The target is the HTH-type transcriptional activator CmpR from Desulfovibrionaceae.

Target sequence: MNFRQLELFLSLAKTPNISVVAKEHFLTQSAVSVAIKGLEQELRVQLFDRLNRRLSLNSNGRLLLQNLEPVMENFHNVLHSFEGDLLTGILKVGASSTIADYILPQILFEVSDSYNKVTIETVFSNPQAIITKVENGDVDLGLVEKEIPNKLLIYTRLCEDDLIIVSTDEKLAKNGPYDIEDLLDKKWIIRESGAGVRDALEEYMGPLMNKLNVVLELNHTESIKRILHNPNTISCMSPFAIQRELDNGEVFPIEIKGPPISRYFYSVTHKVKYRTRLLDKFEKAVTSYLDTDKLLYRN

Starting binder sequence: NEKEEEREELQNEFDELSNKIFFIIVKLKKASSSDDDDDDDEDEEDELSQKFDKLVKEYHELLEKIKEAYS

The two are predicted to dock like this:
């Protein structure tokens, strides 16, 4: 198996027309066909279906494509890193919900405003889906609230995110700090199972999670905010998600005795992927945003 | 000329290392998706992971040489 066969496979996967691929690579159609058949024979699977004289990528071909993309783009990216002092190109960024909704938008705007030859393509999903997209080369950079062990990936810790318990009840806030057990019978409104904030709360609570009076599970943090004015309601959120309401005095942090409900934000990259100037600059922009004194609660 | 010969040799090295890295990625994905938590699978995955990390280091060193040769 050689790089030439893999290169022709990538081209044919994008444009499933042997004649077009042959022309693009300055080869005969026969040479392209032999290369692909040779690759299929060595792997002992078909990568394309040949139905009604039409060529299409099959499930084996899609799996191969996903394993190739992290490797094959690097030569191109190295050669294109010399386009002068201007920052240019496309960066594909995946982010999970807290980062996507409350951190990334301002950064995306500032990059777009500062660099007119840069395009940031974004995908927002749950942490597991983003991590899988980094592994498969579908995104260049993942921004997530958890680390999942993977031999192919590099996690870089960006910052700590200490979740806060919040209420609109100012008297409750002033009477702290509390043992968490003292709050179990409040009307808890929390995120759905699988949300990063929910997972962090479950880890902190341990067995006490079963005793929590959960009156509602909502799958959007903004929905939770709309009902915190109701009596005895309480929730757990990232301070990044509720900073405006804290600043305006609309919501109050409820202080808890003992360790904070902590998690980390991470960037995730593929170990094999060449780190472009654009990726490094964007990751640094994220780190700089997270280091600011924007959270009055933390001062 | 000498620069064109260097670039061609670096391209050949890139092709070889890329191929090696591709196949280790495939093997690592198969090992991590195993249904069995067999001791043999864990030892093989650790050996593959060590080989992978060594090749990745060599690969990025090669990418820097390519960057210099085309600059």
């Amino acid at each position: 198996m050689n790089f030439r066969q893999l290169e022709l496979f990538l081209s044919l996967a994008k444009t499933p027309n042997i004649s077009v691929v042959a022309k693009e690579h300055f080869l005969t159609q026969s040479a392209v066909s032999v290369a692909i058949k040779g690759l299929e024979q060595e792997l002992r699977v078909q990568l394309f279906d040949r139905l009604n004289r039409r060529l299409s990528l099959n499930s084996n071909g899609r799996l191969l494509l996903q394993n190739l993309e992290p490797v094959m783009e690097n030569f191109h990216n190295v050669l294109h890193s010399f386009e002068g002092d201007l920052l240019t190109g496309i960066l594909k960024v995946g982010a999970s919900s807290t980062i996507a909704d409350y951190i990334l938008p301002q950064i995306l705007f500032e990059v777009s405003d500062s660099y007119n030859k840069v395009t940031i393509e974004t995908v927002f999903s749950n942490p597991q889906a983003i991590i899988t997209k980094v592994e498969n080369g579908d995104v260049d950079l993942g921004l997530v609230e958890k680390e999942i062990p993977n031999k192919l990936l590099i996690y870089t810790r960006l910052c700590e995110d200490d979740l806060i318990i919040v209420s609109t009840d100012e008297k409750l806030a002033k009477n702290g700090p509390y043992d968490i057990e003292d709050l179990l019978d409040k009307k808890w409104i929390i995120r759905e199972s699988g949300a990063g904030v929910r997972d962090a709360l479950e880890e902190y609570m341990g067995p006490l999670m079963n005793k929590l009076n959960v009156v509602l599970e909502l799958n959007h943090t903004e929905s939770i905010k709309r009902i915190l004015h109701n009596p005895n309601t309480i929730s757990c959120m990232s301070p990044f998600a509720i900073q405006r309401e804290l600043d305006n005095g609309e919501v109050f942090p409820i202080e808890i005795k003992g360790p904070p409900i902590s998690r980390y934000f991470y960037s995730v990259t593929h170990k094999v992927k060449y780190r472009t100037r654009l990726l490094d600059k964007f990751e640094k922009a994220v780190t700089s945003y997270l280091d600011t004194d924007k959270l009055l609660y933390r001062n | 000329n000498e620069k064109e010969e260097e670039r061609e040799e670096l391209q050949n090295e890139f092709d070889e290392l890329s191929n090696k890295i591709f196949f280790i990625i495939v093997k690592l994905k198969k090992a991590s998706s195993s249904d069995d938590d067999d001791d043999d699978d864990e030892d093989e995955e650790d050996e593959l992971s060590q080989k992978f990390d060594k090749l990745v280091k060599e690969y990025h060193e090669l990418l820097e040489k390519i960057k210099e040769a085309y600059s």

All structures and outcomes here were predicted by computer, and none has been tested by experiment.

The first variant combined F14W, L63F and Y70E, and the modelled interaction became far weaker than that of the starting design. No reliable placement on the target emerged. Originally, binder F14 lay against target F3 and F75, binder L63 against target N74, V78 and Y274, and binder Y70 against target F75 and L79. Larger rings may have crowded this mostly nonpolar patch, and glutamate would have brought a charge to it.

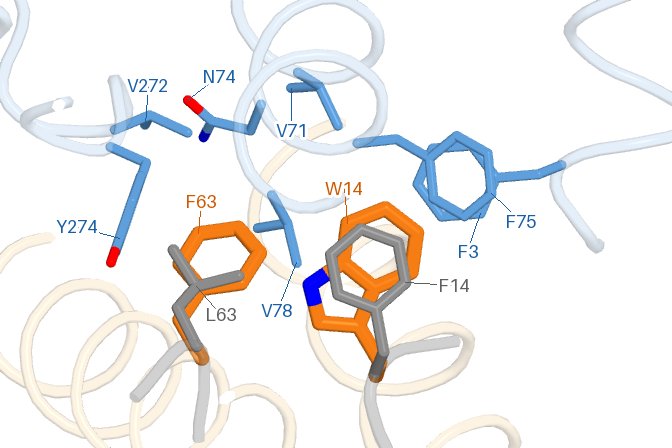
Binder swaps L63F and F14W are shown near target F3, F75, V78 and Y274, with old side chains gray, new ones orange and target residues blue. Only one of the repeated predictions is pictured each time, with dashes for its possible hydrogen bonds; the discussion ignores those that don't recur across predictions.

V56E, Y59F and Y70L, also made on the starting design, were computed to be very unfavorable, and the binder's position became uncertain. The swaps put a charge where binder V56 had touched target K271, removed the hydroxyl from binder Y59, which had hydrogen-bonded to target N74 and the V71 backbone, and took away the ring beside target F75 and L79. Their effects could not be separated.

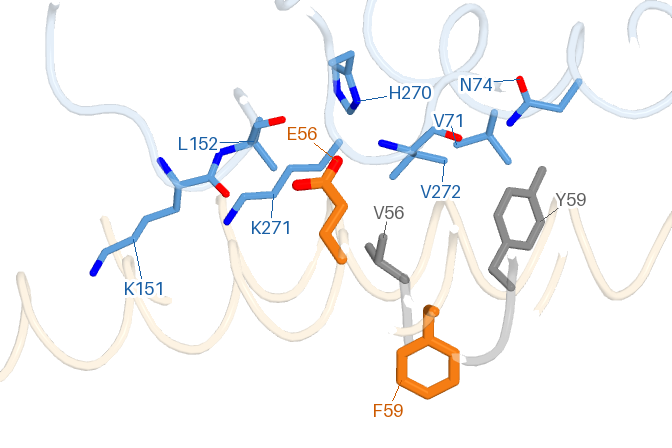
Y59F and V56E are shown near target V71, N74, K271 and V272, with the variant laid onto the earlier design's pose.

Next came N19H, F22Y, Y59I and E64L, which were expected to hurt badly. With no trustworthy complex, only the old contacts offered clues. Binder F22 had rested among target M1, L64, N67 and L68, where an added hydroxyl might have lacked a partner. Binder N19 had bonded to the target's M1 backbone, and isoleucine could not reproduce the hydrogen bonds of binder Y59. Binder E64 had only grazed target Y274.

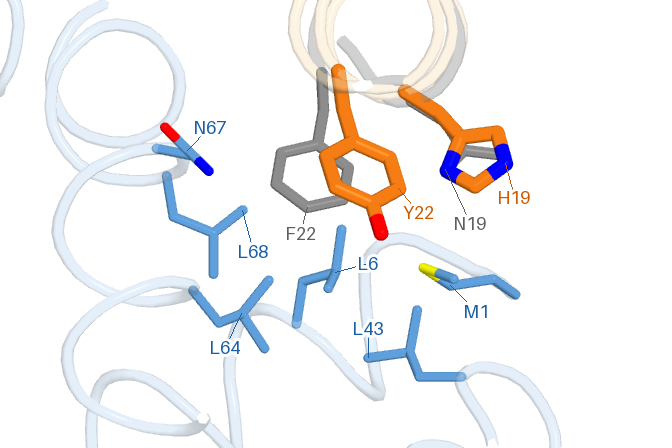
F22Y and N19H are shown near target M1, L64, N67 and L68, with the variant overlaid on the earlier design's pose.

With N19M, Y59F and Y70W, the modelled interaction got stronger, and this variant became the running best. In the binder's first helix, M19 traded a backbone hydrogen bond for contact with target M1, N2, F3 and L6. In the second helix, W70 kept target F75 and L79 and also reached F82. Binder F59 stayed against target N74 and V272 without the tyrosine's hydrogen bonds, so those bonds were dispensable in this combination. Broader nonpolar contact was a plausible source of the gain.

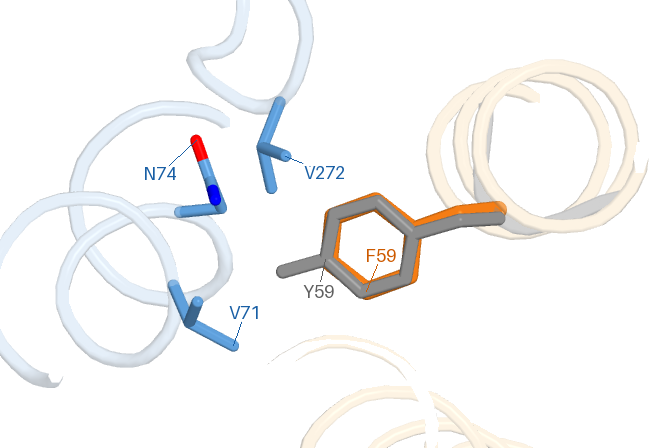
Y59F is shown beside target V71, N74 and V272.

D15A, E16K and E45D were computed to be favorable and were carried forward as well. Binder A15 touched target N2 in addition to F3, while binder K16 and D45 only brushed target M1 and K151, respectively. Nearby, binder Q11, F14 and M19 gained target F3, M72 and L64, in that order, although binder K29 lost some contact with target N67. Replacing a carboxylate with a small methyl group may have let the first helix settle better against the target.

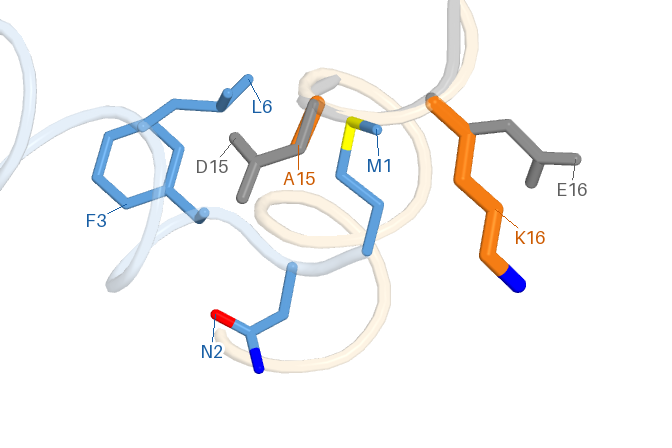
D15A and E16K are shown near target M1, N2, F3 and L6, with the old binder laid onto the new pose.

The modelled interaction weakened sharply with M19N, K51E and W70F. Binder M19 had by now been nestled among target M1, L6, L64 and L68, and asparagine retained only M1. Binder F22 also lost target L63. Binder F70 still met target F75 and L79, and position 51 had no lasting contact with either charge. The contacts therefore pointed to position 19, where a short polar side chain probably left a hydrophobic pocket unfilled.

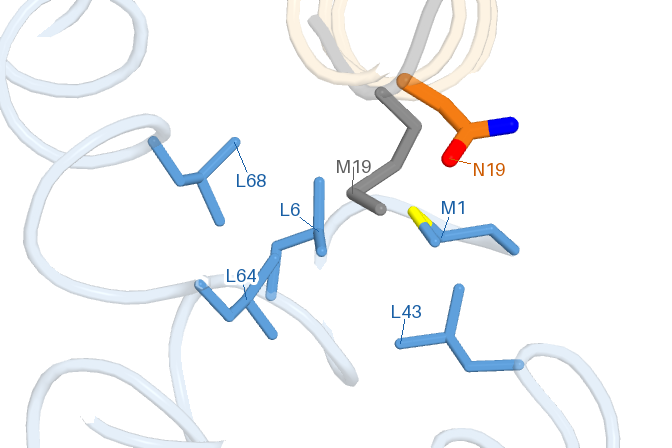
M19N is shown with target M1, L6, L43, L64 and L68.

Q11K, F14L, L28M and D46K together were strongly unfavorable in the computation. Binder L14 kept target F75 and met V71, but gave up F3 and M72. Reversing the charge at binder position 46 removed the salt bridge to target K151, and binder M28 shifted from target L152 to K151. Binder K11 kept the glutamine's partners, while binder V26 and K29 lost contacts. Both ends of the interface seemed to have loosened.

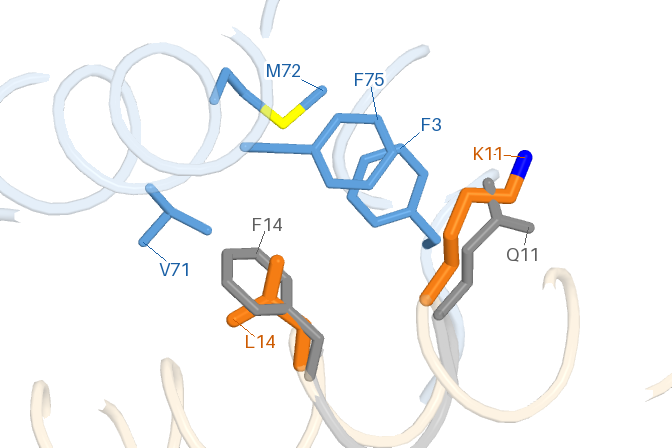
F14L and Q11K are shown near target F3, V71, M72 and F75.

A variant carrying S18R, M19F, I25L and K67H was expected to hurt greatly and could not be placed with confidence. Binder S18 had lightly touched target L68, V71 and M72, a nonpolar spot probably ill suited to a long, charged arginine. A rigid ring might also have fitted the pocket of binder M19 poorly. The other swaps altered side chains that had met target L152, V78 and F82.

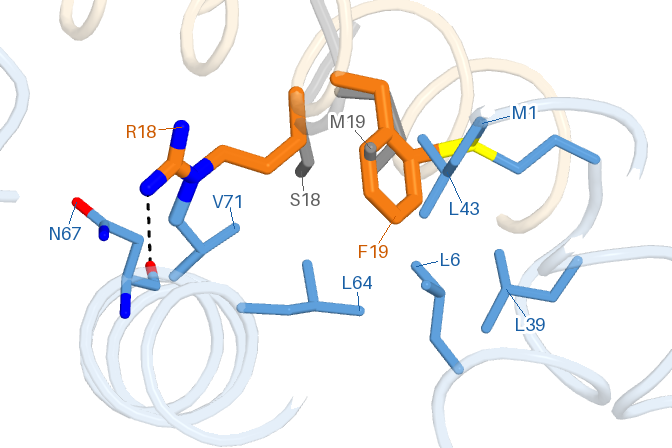
M19F and S18R are shown near target M1, L6, L43, L64 and V71.

Q11S, F23V and V56L made the modelled interaction weaker. Binder S11 held on to target F3 but not F75, and binder V23 no longer reached target L43, as the phenylalanine had. Binder L56 added target V272 and binder F14 added target N74, but these gains apparently did not compensate. The lost ring at position 23 was one possible cause.

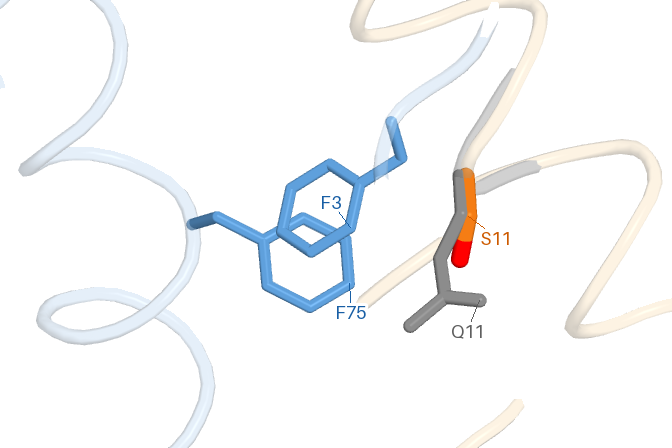
Q11S is shown beside target F3 and F75.

F14Y, M19F, K29M and I66F were computed to be highly unfavorable, leaving no dependable complex. Methionine could not make the hydrogen bonds that binder K29 had formed with target N67 and N136. The remaining swaps added bulk at hydrophobic contacts, including those of binder F14 and I66 with target F75, and may have overfilled them.

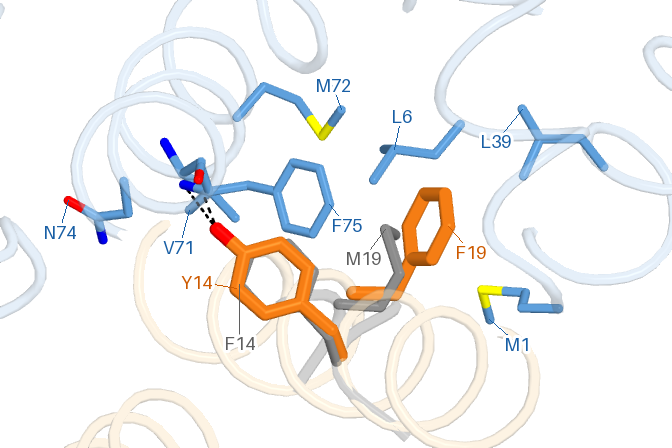
M19F and F14Y are shown near target M1, L6, M72 and F75.

After F14R, F59M and L63K, the modelled interaction was much weaker and the binding arrangement unclear. Binder F14 had lain against target F3, M72 and F75, and binder L63 against target N74, V78 and Y274. Burying positive charges there, with no acidic partner, would likely have been costly. The ring of binder F59 against target V71, N74 and V272 was lost too.

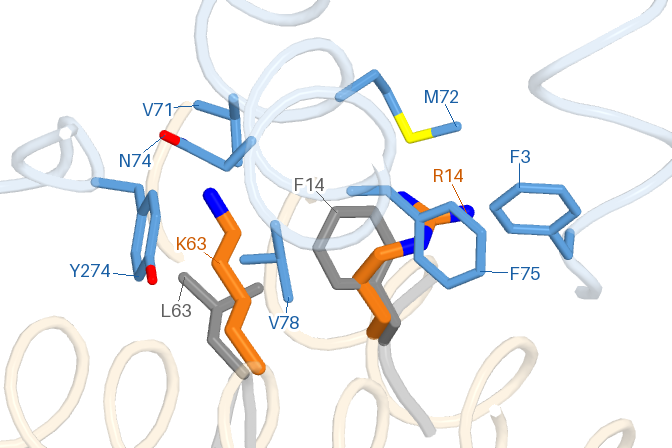
F14R and L63K are shown near target F3, F75, V78 and Y274, with the variant superimposed on the earlier design's pose.

The swaps I21A, F22H, L28F and V56F were expected to hurt severely, and no convincing placement was found. Alanine shortened the side chain facing target V272, and histidine brought polarity to the surface formed by target L63, L64, N67 and L68. The new rings may have been too large beside target L152 and K271.

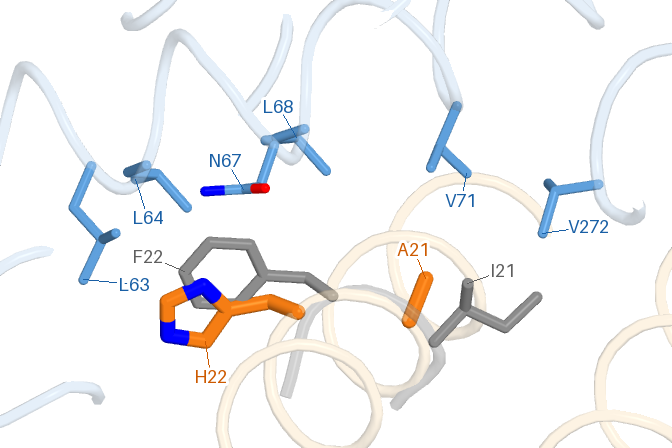
F22H and I21A are shown near target L64, N67, L68 and V272, with the variant set onto the earlier design's pose.

Q11S, S18A, F22V and E44L strengthened the modelled interaction, giving a new running best. Binder V22 kept target N67 and L68 but released L63 and L64, while binder M19 moved from target L68 toward L43. Binder A18 skimmed target L68 and V71, S11 touched only target F3, and L44 made no persistent contact. Smaller side chains may have eased the fit, and alanine generally favors a helix, but the contacts did not clearly explain the gain. Q11S had also appeared in a weaker variant, which showed the risk of judging one swap by its group.

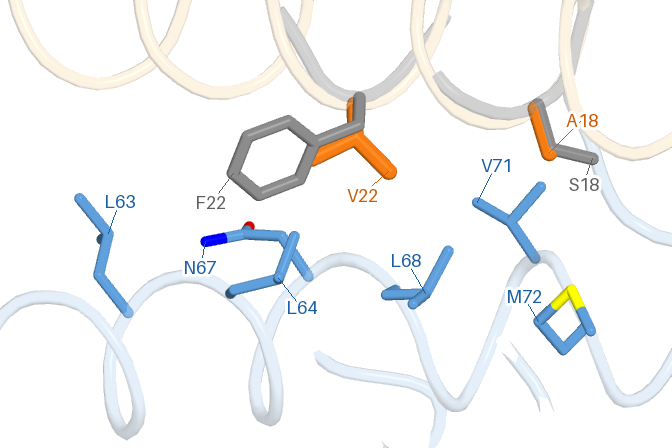
F22V and S18A are shown near target L63, L64, N67, L68 and V71.

The tryptophan swaps F14W, F52W and L63W were computed to be very unfavorable. Each larger ring gained partners: binder W14 reached target V71, W63 reached target F75, and W52 touched target H270 and bonded to the K151 backbone. However, the salt bridge from binder D46 to target K151 disappeared, and binder F59 and K67 lost target N74 and V78, respectively. The added bulk probably displaced neighbors that had fitted well.

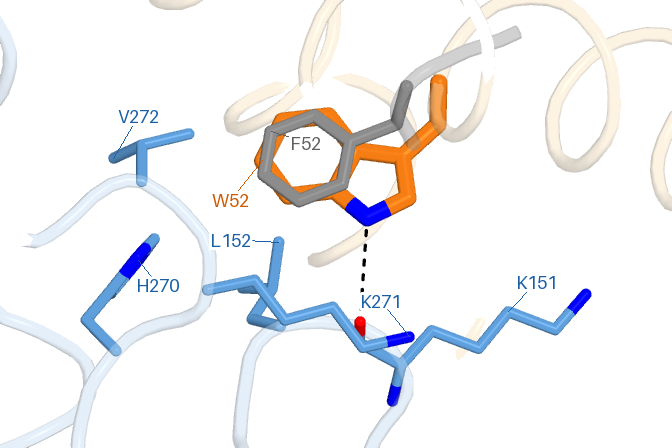
F52W is shown with target K151, L152, H270, K271 and V272.

With N12D, F52R, I66F and K67R, the modelled interaction got far weaker and the complex was poorly defined. Binder F52 had sat against target L152, K271 and V272, where arginine would have placed a positive charge near the target's lysines. Binder N12 had hydrogen-bonded to the target's F3 backbone, which aspartate might not have maintained. The other swaps enlarged side chains facing target F75 and V78.

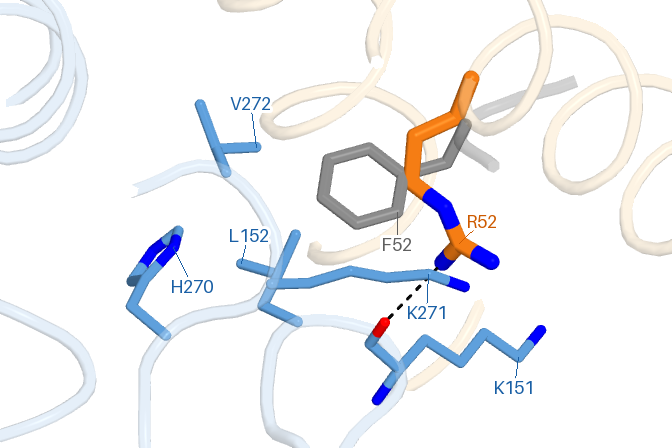
F52R is shown near target K151, L152, K271 and V272.

E6L, I25Q and K57V left the modelled interaction essentially unchanged and were not kept. Binder positions 6 and 57 stayed clear of the target. Binder Q25 exchanged the isoleucine's contact with target L152 for a hydrogen bond to target H270, perhaps an even trade.

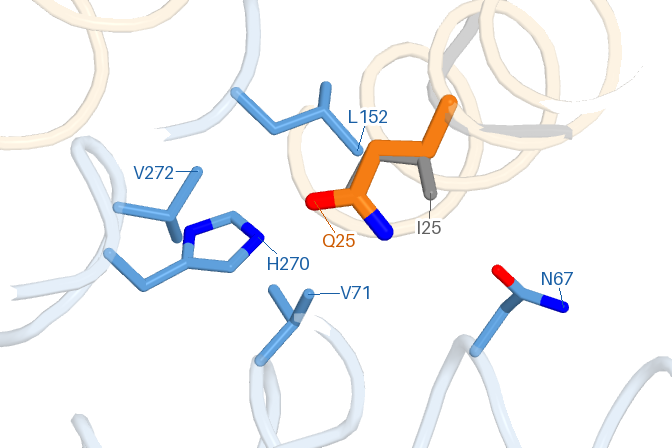
I25Q is shown near target L152, H270 and V272.

The best design overall carried N19M, Y59F and Y70W, then D15A, E16K and E45D, and finally Q11S, S18A, F22V and E44L. Its modelled interaction was far stronger than the starting design's, and its interface was predicted with confidence.

Final binder sequence: NEKEEEREELSNEFAKLAMKIVFIIVKLKKASSSDDDDDDDEDLDDELSQKFDKLVKEFHELLEKIKEAWS

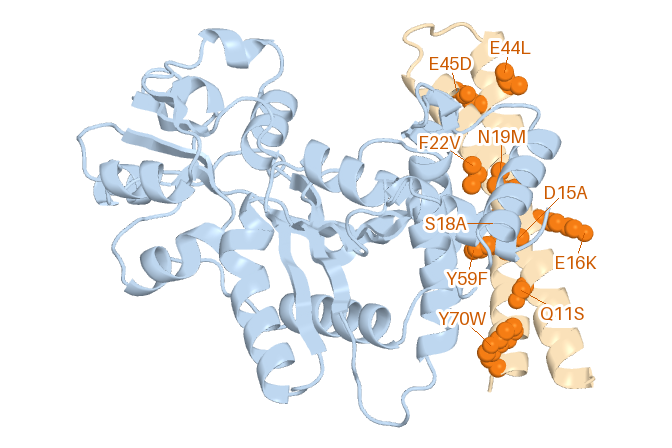
The whole final complex is shown with the target pale blue, the binder pale orange and the side chains that differ from the start as orange spheres.

Because swaps always came in groups, the preferences at single positions remained inferences. The predictions favored a hydrophobic face built around target F3 and F75, with phenylalanine at binder position 14, leucine at 63, isoleucine at 66 and tryptophan at 70, which also reached target L79 and F82. They favored a flexible methionine at binder position 19 for the pocket of target M1, L6, L43 and L64, with small side chains at 15, 18 and 22 and phenylalanine at 23. Around target L152 and V272, they favored keeping binder I21, L28, F52 and F59.

The favored designs also kept polar links: salt bridges from binder D46 and D53 to target K151 and K271, and hydrogen bonds from binder K29 to target N67 and from binder N12 and H60 to the target backbone. The predictions argued against charges at binder positions 14, 18, 52 and 63, larger rings at 14, 52, 63 and 66, a ring or short polar side chain at 19, and a reversed charge at 46.